Q: Here are the two chains, each numbered straight through from its first residue, so the nanobody numbers follow no antibody scheme.
Target, a VOC domain-containing protein from Cyanophyceae: MLPNPQPRFSGGSNIALKIPRFRFAKTVAFYRDTLRLPYLGQRDTSHVFQFGAMRLWLDEVPHYSQADVWLELSTNDLEGAVAYLTAAQTPVRDELEPLGDFRGHWISDPSGVVHLLSQNEEAQTV
Starting nanobody: QVQLVESGGGLVQAEGSLRLSCLVSGDMFEYSPAGWYRQAPGKQREFVARIRAGGITTYADSVRGRFTISKDNSKKTLYLQMGSLQPEDTAVYYCRLDEWIPYWGQGTQVTVSS

The two are predicted to dock like this:
């Protein structure tokens, strides 16, 4: 295997707001009714809004005591990115949520902010 | 769960045409980017075409001018009109819907004979 260039990273197009159950309905109403952001509909229990150039996903988490923010990164080389990040002491956190067959991994930054690291499928080369 | 079902593949002679369809079960189809990819035997899956919100389209260089992507939001259906088909277009064609985690169909075979 030839050595590849250092993986490239960019910000993704999605933000998830992980919201405690006791605040979830109020928070959905805030974005939908108070701010009146464009509402894109529902996926399972998540409510999705257009948020500038991004999508904002409001996810209910039954046992949280406070809200949390999960971000997205995109990479041109997912396998290389995982190896690179592991060497830089940023291990995979896939125990956080199942991803199934999706080409991606969860990671945390040094402050504990969760990011979905995903493969940019338009940039693939053979 | 979102499900994508491709149809319209088959055997066609070179220079022929084919129209692929992808029926999408999902409530965000109108606002989600969607596209077509293909995988020939022994090769990696490659990008073919994509349509974004607002109708903006992007094509791989190898199909530009021959293929047209479109969608019908009321029928929740994504289309790929393929013209001037050549044997190198032979592949399994997959549709893809880009919500946060993208969804893939199971594929439809397109075979172009000389």
């Amino acid at each position: 295997m030839l050595p590849n260039p250092q993986p490239r990273f960019s910000g993704g197009s999605n933000i998830a707001l992980k919201i405690p159950r006791f605040r979830f309905a109020k928070t959905v109403a805030f974005y939908r009714d108070t701010l009146r952001l464009p509402y894109l509909g529902q996926r399972d229990t998540s409510h999705v809004f257009q948020f500038g150039a991004m999508r904002l996903w409001l996810d209910e988490v039954p046992h949280y005591s406070q809200a949390d923010v999960w971000l997205e990164l995109s990479t041109n080389d997912l396998e290389g990115a995982v190896a690179y990040l592991t060497a830089a002491q940023t291990p995979v956190r896939d125990e956080l949520e199942p991803l199934g067959d999706f080409r991606g991994h969860w990671i945390s930054d040094p402050s504990g902010v969760v990011h979905l690291l995903s493969q940019n499928e338009e940039a693939q080369t053979v | 769960q979102v499900q994508l079902v491709e149809s319209g593949g088959g055997l066609v002679q070179a220079e022929g045409s084919l129209r692929l369809s992808c029926l999408v079960s999902g409530d965000m189809f109108e606002y989600s980017p969607a596209g077509w990819y293909r995988q020939a035997p022994g090769k990696q899956r490659e990008f073919v075409a994509r349509i974004r919100a607002g109708g903006i389209t992007t094509y791989a260089d190898s199909v530009r001018g021959r293929f047209t992507i479109s969608k019908d939001n009321s029928k929740k259906t994504l289309y790929l009109q393929m013209g001037s088909l050549q044997p190198e277009d032979t592949a399994v064609y997959y549709c893809r819907l880009d919500e946060w985690i993208p969804y893939w169909g199971q594929g439809t075979q397109v075979t172009v004979s000389s």
Where do they meet?

A: Mostly on the target's strands, with a few loop residues and the C-terminal end joining in. The binder's CDR3 lies across the middle: W100 rests on N14, I15, A16, W57 and L116 and hydrogen-bonds to E72, I101 and P102 sit against F102, and E99 forms a salt bridge with R43. In CDR1, D27 also pairs with R43, while R50 in CDR2 reaches E122. No binding has been measured here; the structures and the outcomes are all computed.

Q: The first step joins G26W/P33D/W100R. In CDR1, G26 has no steady contact and P33 only grazes target R55. W100 is the CDR3 residue just described. What happens?

A: The predicted effect is neutral, so the start remains the running best. W26 now lies against R43, and R100 keeps N14 and W57 and gains a salt bridge with D59, though it sits near the like-charged K18. Contacts with I15, A16, E72 and L116 go, as does D98's backbone hydrogen bond to R55. Gains and losses may roughly cancel.

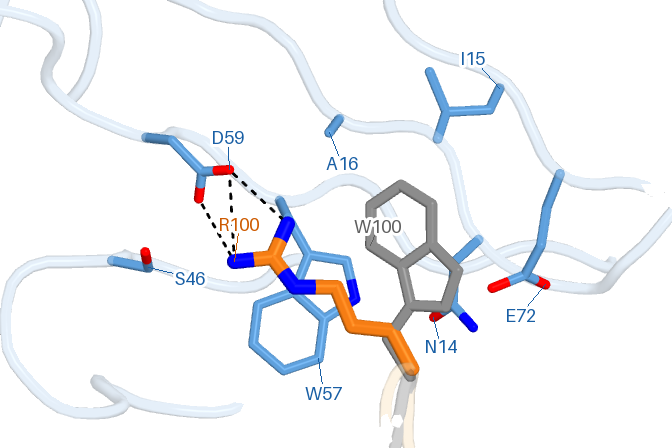
Close-up of W100R, old side chain gray and new one orange, with target residues including N14, W57, D59 and E72 in blue. Throughout, dashed lines are the polar contacts of just the one model drawn; the text goes by what most predictions agree on, which may be fewer bonds.

Q: Next, P33Y alone, on the starting design. P33 sits in CDR1 and only grazes R55. Does a large aromatic side chain help?

A: It is predicted to destabilize the complex, and the running best is unchanged. The model does not place the variant reliably, so Y33's contacts can't be read. Tyrosine is much bulkier than proline, and crowding is a possible reason.

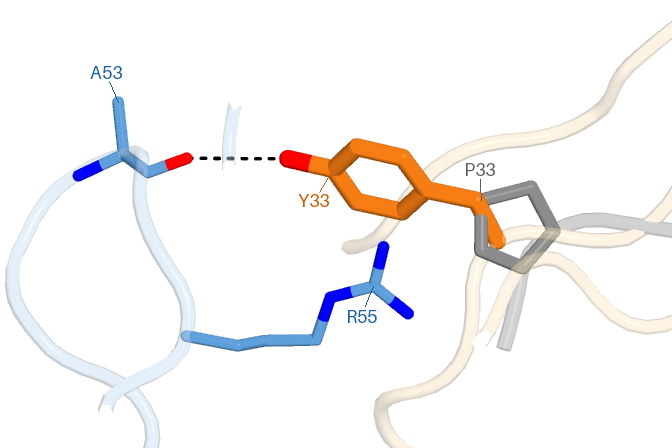
Close-up of P33Y, with target residues A53 and R55.

Q: Now Y103R, again a single edit. Y103, at the end of CDR3, just brushes R43. Arginine would bring a positive charge near that arginine, but also near D44.

A: The edit is strongly favored by the calculation and becomes the running best. R103 forms a salt bridge with D44 despite the like charge of R43 close by. Elsewhere, D27 gains contacts with G41 and R43, W100 reaches L71, and F47 and R50 lose E122. The attraction to D44 probably outweighs the repulsion from R43.

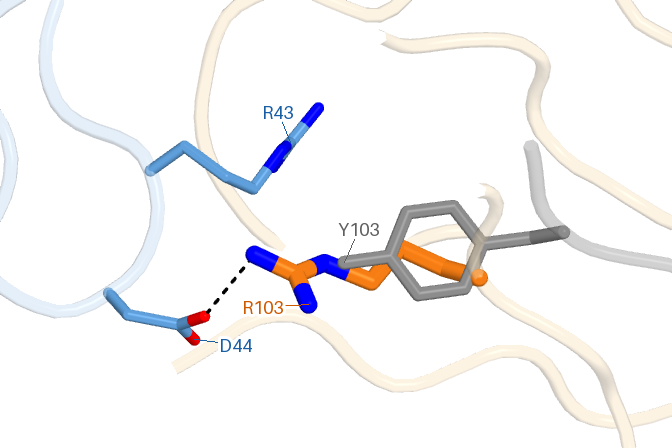
Close-up of Y103R, with target residues R43 and D44.

Q: On that design, take Y31M/E99D/W100T. Y31 in CDR1 lies on L40, and its backbone hydrogen-bonds to R55. E99 pairs with R43 and touches W57. W100 covers N14, I15, A16, W57, L71, E72 and L116.

A: The predicted effect is strongly negative, so the running best stands. No dependable arrangement emerges for the variant. Threonine is far too small to cover what W100 covers, which may be part of the reason, but the three edits are not separated.

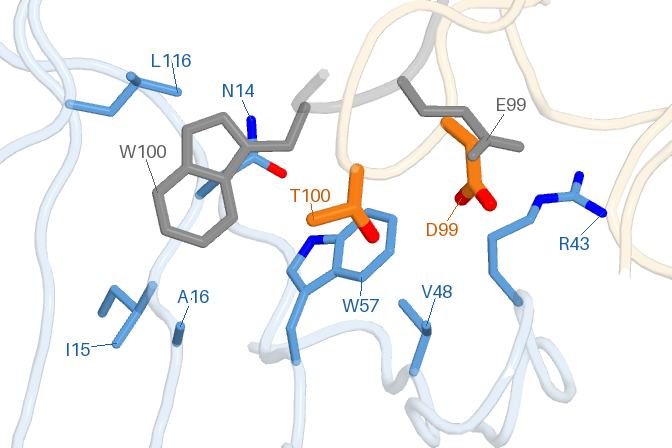
Close-up of W100T and E99D, laid onto the earlier design's pose, with target residues including N14, R43, W57 and L116.

Q: What about Y31L/R52V/P102I? Y31 has the contacts just given, R52 in CDR2 forms a salt bridge with E122, and P102 in CDR3 sits against F102.

A: This combination is strongly disfavored, and the running best is kept. The new side chains have no trustworthy placement. Leucine lacks the aromatic ring of Y31, which may matter, but nothing here isolates one edit.

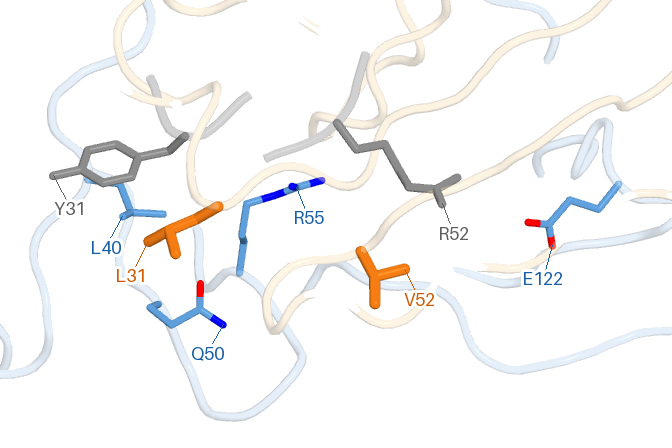
Close-up of Y31L and R52V, with target residues L40, Q50, R55 and E122.

Q: Then F29S/I101D/R103Y. F29 in CDR1 barely meets R43, I101 lies among L99, F102 and L116, and R103 holds D44.

A: It is predicted to destabilize the complex severely, so nothing is carried forward. The model cannot settle the interface. Aspartate puts a charge where I101 had greasy neighbors, and tyrosine cannot form the salt bridge with D44; either could contribute.

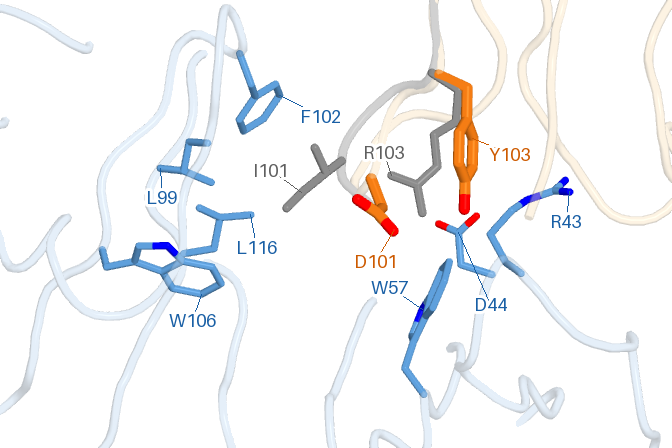
Close-up of I101D and R103Y, laid onto the earlier design's pose, with target residues including D44, L99, F102 and L116.

Q: And F29E/R103M, which changes the same slight F29 contact and the same D44 salt bridge?

A: The calculation disfavors the pair by a wide margin, leaving the running best as it was. Again the pose is too uncertain to read. Methionine has no charge to offer D44, a likely factor, though F29E came along with it.

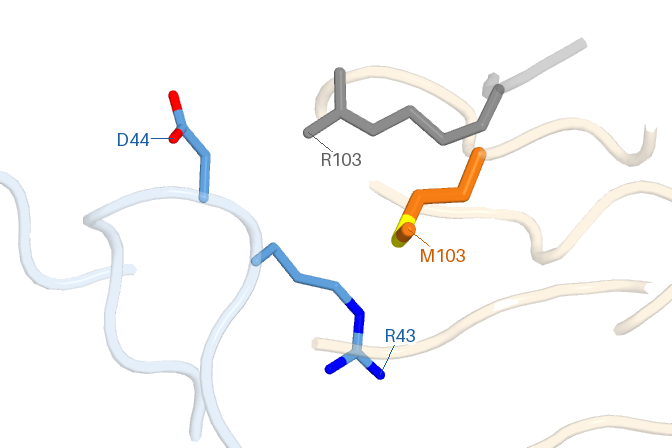
Close-up of R103M, with target residues R43 and D44.

Q: Consider D27G/I101V. D27's side chain hydrogen-bonds to the backbone of Q42, while its own backbone bonds to R43; it also touches G41. I101 sits on L99, F102 and L116.

A: A large predicted loss follows, and the running best does not move. The new contacts are unresolved. Glycine has no side chain with which to hold Q42's backbone, so that bond must go, but the share due to I101V is unknown.

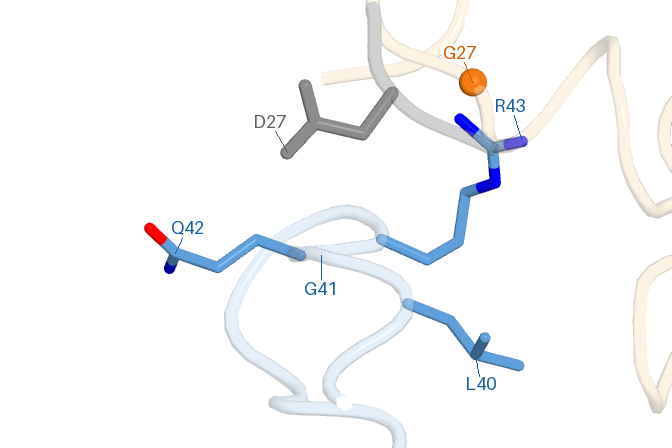
Close-up of D27G, laid onto the earlier design's pose, with target residues L40, G41, Q42 and R43.

Q: Now D27E/E99D. Both residues are acidic before and after. D27 has the contacts just described, and E99 pairs with R43 and lies on W57.

A: This pair is predicted to stabilize the complex, a plain gain, and it becomes the running best. E27 keeps the bonds to Q42 and R43 and rests on Q42; D99 keeps R43 and W57. V2's backbone also bonds to D44. Retaining both negative charges while adjusting their reach may suit this site, though the two edits are not separated.

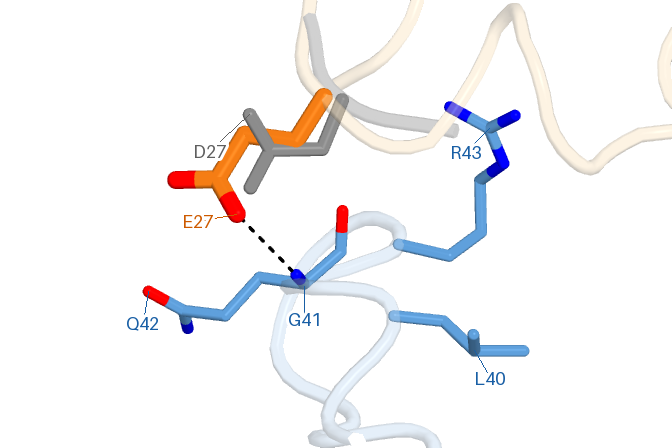
Close-up of D27E, with target residues L40, G41, Q42 and R43.

Q: From there, M28Y/R52Y/R103Y. M28 in CDR1 nestles among L40, G41, Q42, R43 and V48, R52 pairs with E122, and R103 with D44.

A: The predicted effect is heavily negative, and the running best remains. The modelled pose gives nothing firm to interpret. Losing R103's charge opposite D44 is a plausible cause, but the other two edits may add to it.

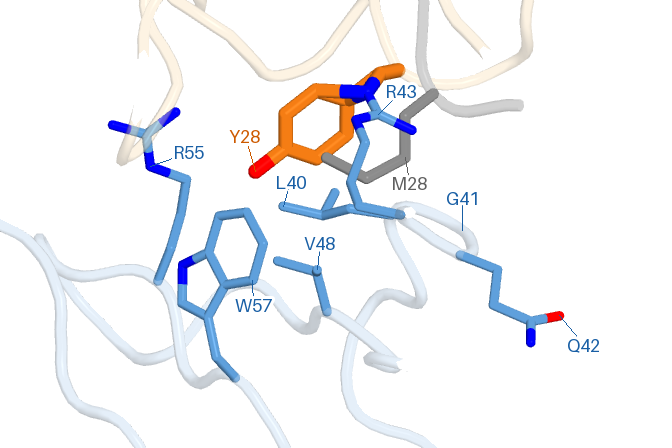
Close-up of M28Y, with target residues including L40, R43, V48 and W57.

Q: Try R103N by itself. R103 lies against R43 and forms the salt bridge with D44; asparagine is polar but neutral.

A: Even alone, it is strongly disfavored by the calculation, so R103 stays in the running best. Asparagine's position is not resolved. It is shorter and uncharged, so it cannot form that salt bridge, the likeliest reason.

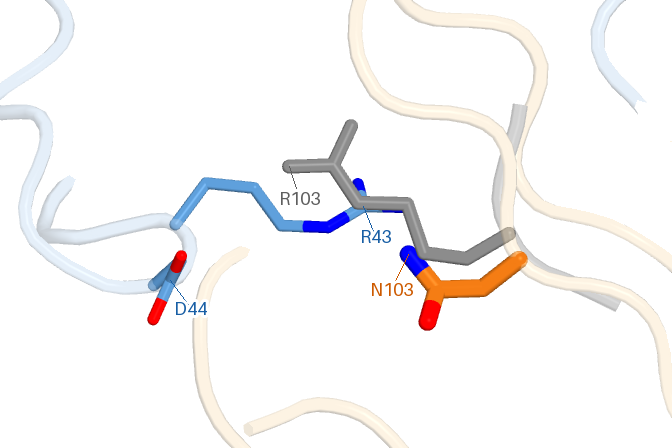
Close-up of R103N, with target residues R43 and D44.

Q: Next is E27Y/R50H/W100N. E27 holds Q42 and R43, R50 in CDR2 pairs with E122, and W100 fills the broad patch around W57 and hydrogen-bonds to E72.

A: The complex is predicted to be greatly destabilized, and the edits are dropped. No reliable contacts can be assigned. Asparagine is much smaller than tryptophan and would leave much of that patch uncovered, which may contribute.

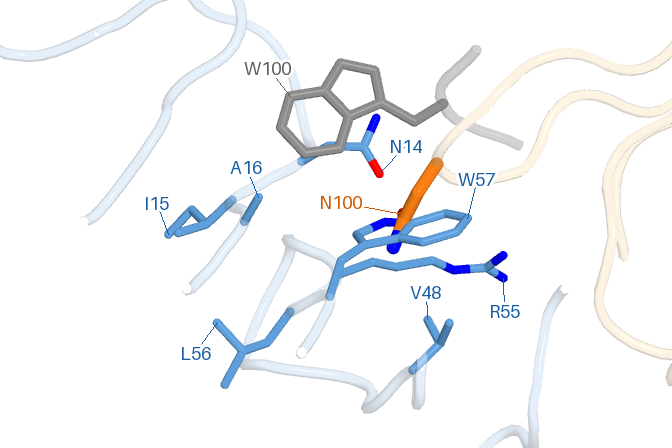
Close-up of W100N, laid onto the earlier design's pose, with target residues including N14, I15, A16 and W57.

Q: What of R96H/I101V? R96 in CDR3 forms a salt bridge with E121, and I101 sits against F102 and L116.

A: The predicted effect is negative again, and large; the running best is untouched. The variant's interface stays unclear. Valine is smaller than isoleucine and may fill less space, but R96H could equally be responsible.

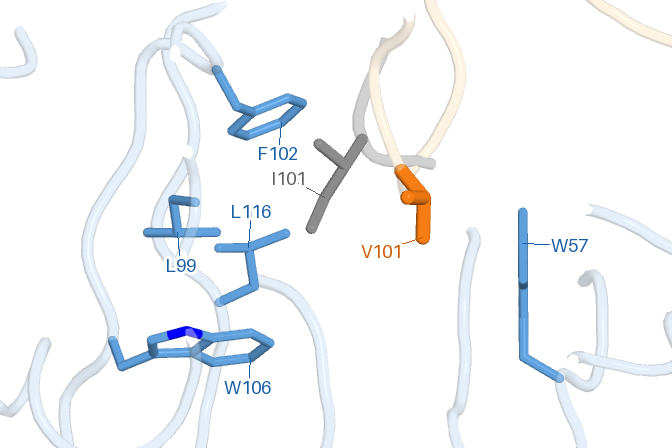
Close-up of I101V, with target residues W57, L99, F102, W106 and L116.

Q: Then S32T/R52I/Y59F. S32 in CDR1 hydrogen-bonds to R43, R52 pairs with E122, and Y59 in CDR2 has no steady contact.

A: The calculation favors this set, again a plain gain, and it is the new running best. T32 keeps the bond to R43, while I52 and F59 touch nothing steadily. The salt bridges from R52 and R50 to E122 both disappear, yet D98's backbone regains R55 and I101 reaches L99. The contacts don't clearly explain the gain.

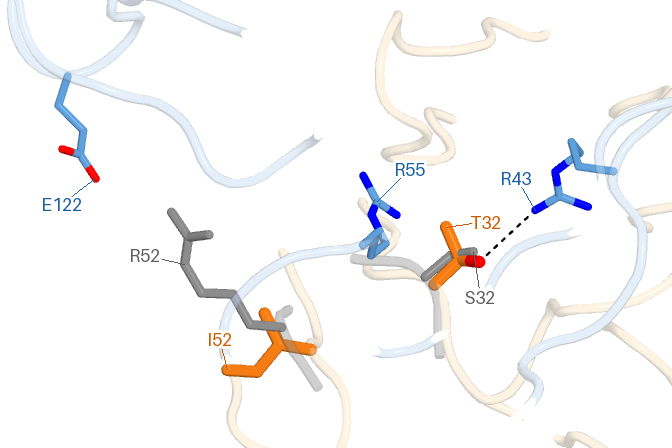
Close-up of S32T and R52I, with target residues R43, R55 and E122.

Q: On this design, E27N/L97V/R103L. E27 holds Q42 and R43, L97 in CDR3 grazes R43, and R103 pairs with D44.

A: It is predicted to destabilize the complex badly, so the running best is retained. The model offers no firm pose. Leucine cannot replace R103's charge, a probable contributor alongside two unseparated edits.

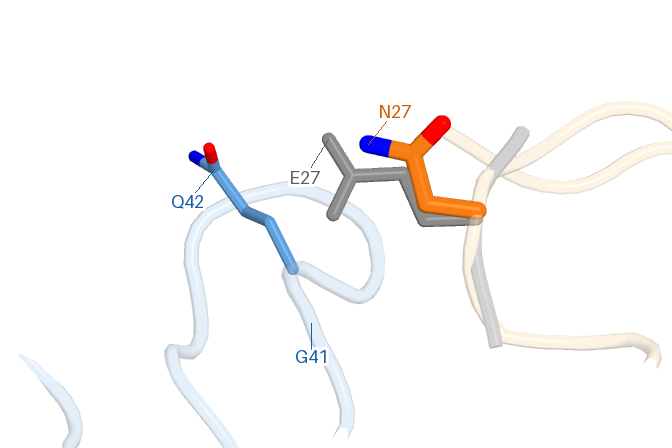
Close-up of E27N, laid onto the earlier design's pose, with target residues G41 and Q42.

Q: And L97E/D99L/I101F? L97 grazes R43, D99 pairs with R43 and lies on W57, and I101 sits among L99, F102 and L116.

A: Strongly disfavored, so the running best holds. Here the contacts are visible: E97 takes up a salt bridge with R43, L99 lies on R43, R55 and W57, and F101 meets L99, W106 and L116. But D99's salt bridge goes, along with hydrogen bonds from E27, T32 and D98. Those polar losses may outweigh the new contacts.

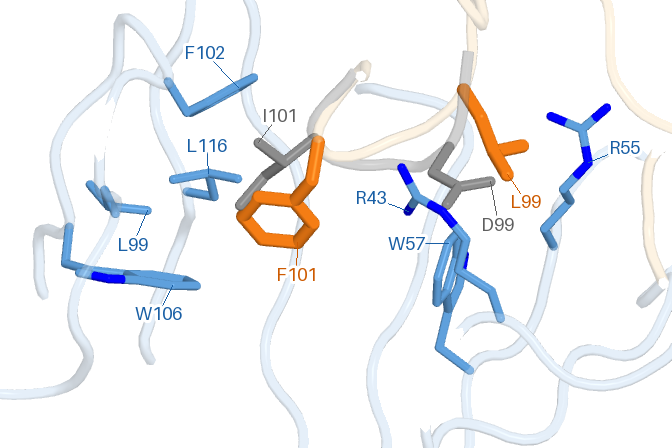
Close-up of I101F and D99L, with target residues including R43, W57, F102 and L116.

Q: Which design is best overall, then?

A: The one carrying D27E, S32T, R52I, Y59F, E99D and Y103R, with a large predicted gain over the start.
Best design: QVQLVESGGGLVQAEGSLRLSCLVSGEMFEYTPAGWYRQAPGKQREFVARIIAGGITTFADSVRGRFTISKDNSKKTLYLQMGSLQPEDTAVYYCRLDDWIPRWGQGTQVTVSS

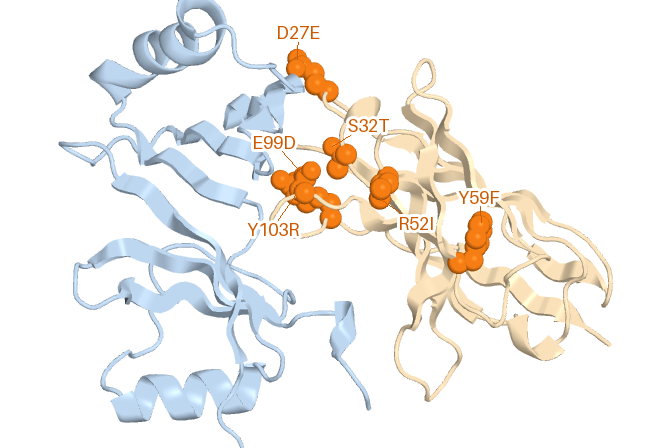
The whole final complex, target pale blue and binder pale orange, with the side chains that differ from the start as orange spheres.

Q: What does this target want from a binder?

A: The clearest prediction is at 103: arginine, facing the target's D44. Single edits support it in both directions, and every neutral replacement tried there fared badly, alone or in company.

Around the target's R43, the predictions favor acids at 27 and 99, here E27 and D99, with a small hydroxyl residue at 32. Glycine, asparagine or tyrosine at 27, and leucine at 99, appeared only in losing combinations.

At 100, a broad aromatic side chain suits the patch from N14 to W57 and L116. Small T or N is best avoided, though R in a mixed edit came out level. At 101, isoleucine suits the greasy pocket of L99, F102 and L116; D, V and F all lost, but never alone. Y31, M28 and R96 are worth keeping for similar, equally unisolated reasons.

P33 should not become tyrosine. Position 52 seems more tolerant: its salt bridge with E122 is dispensable in the best design, so charge is better spent on R43 and D44.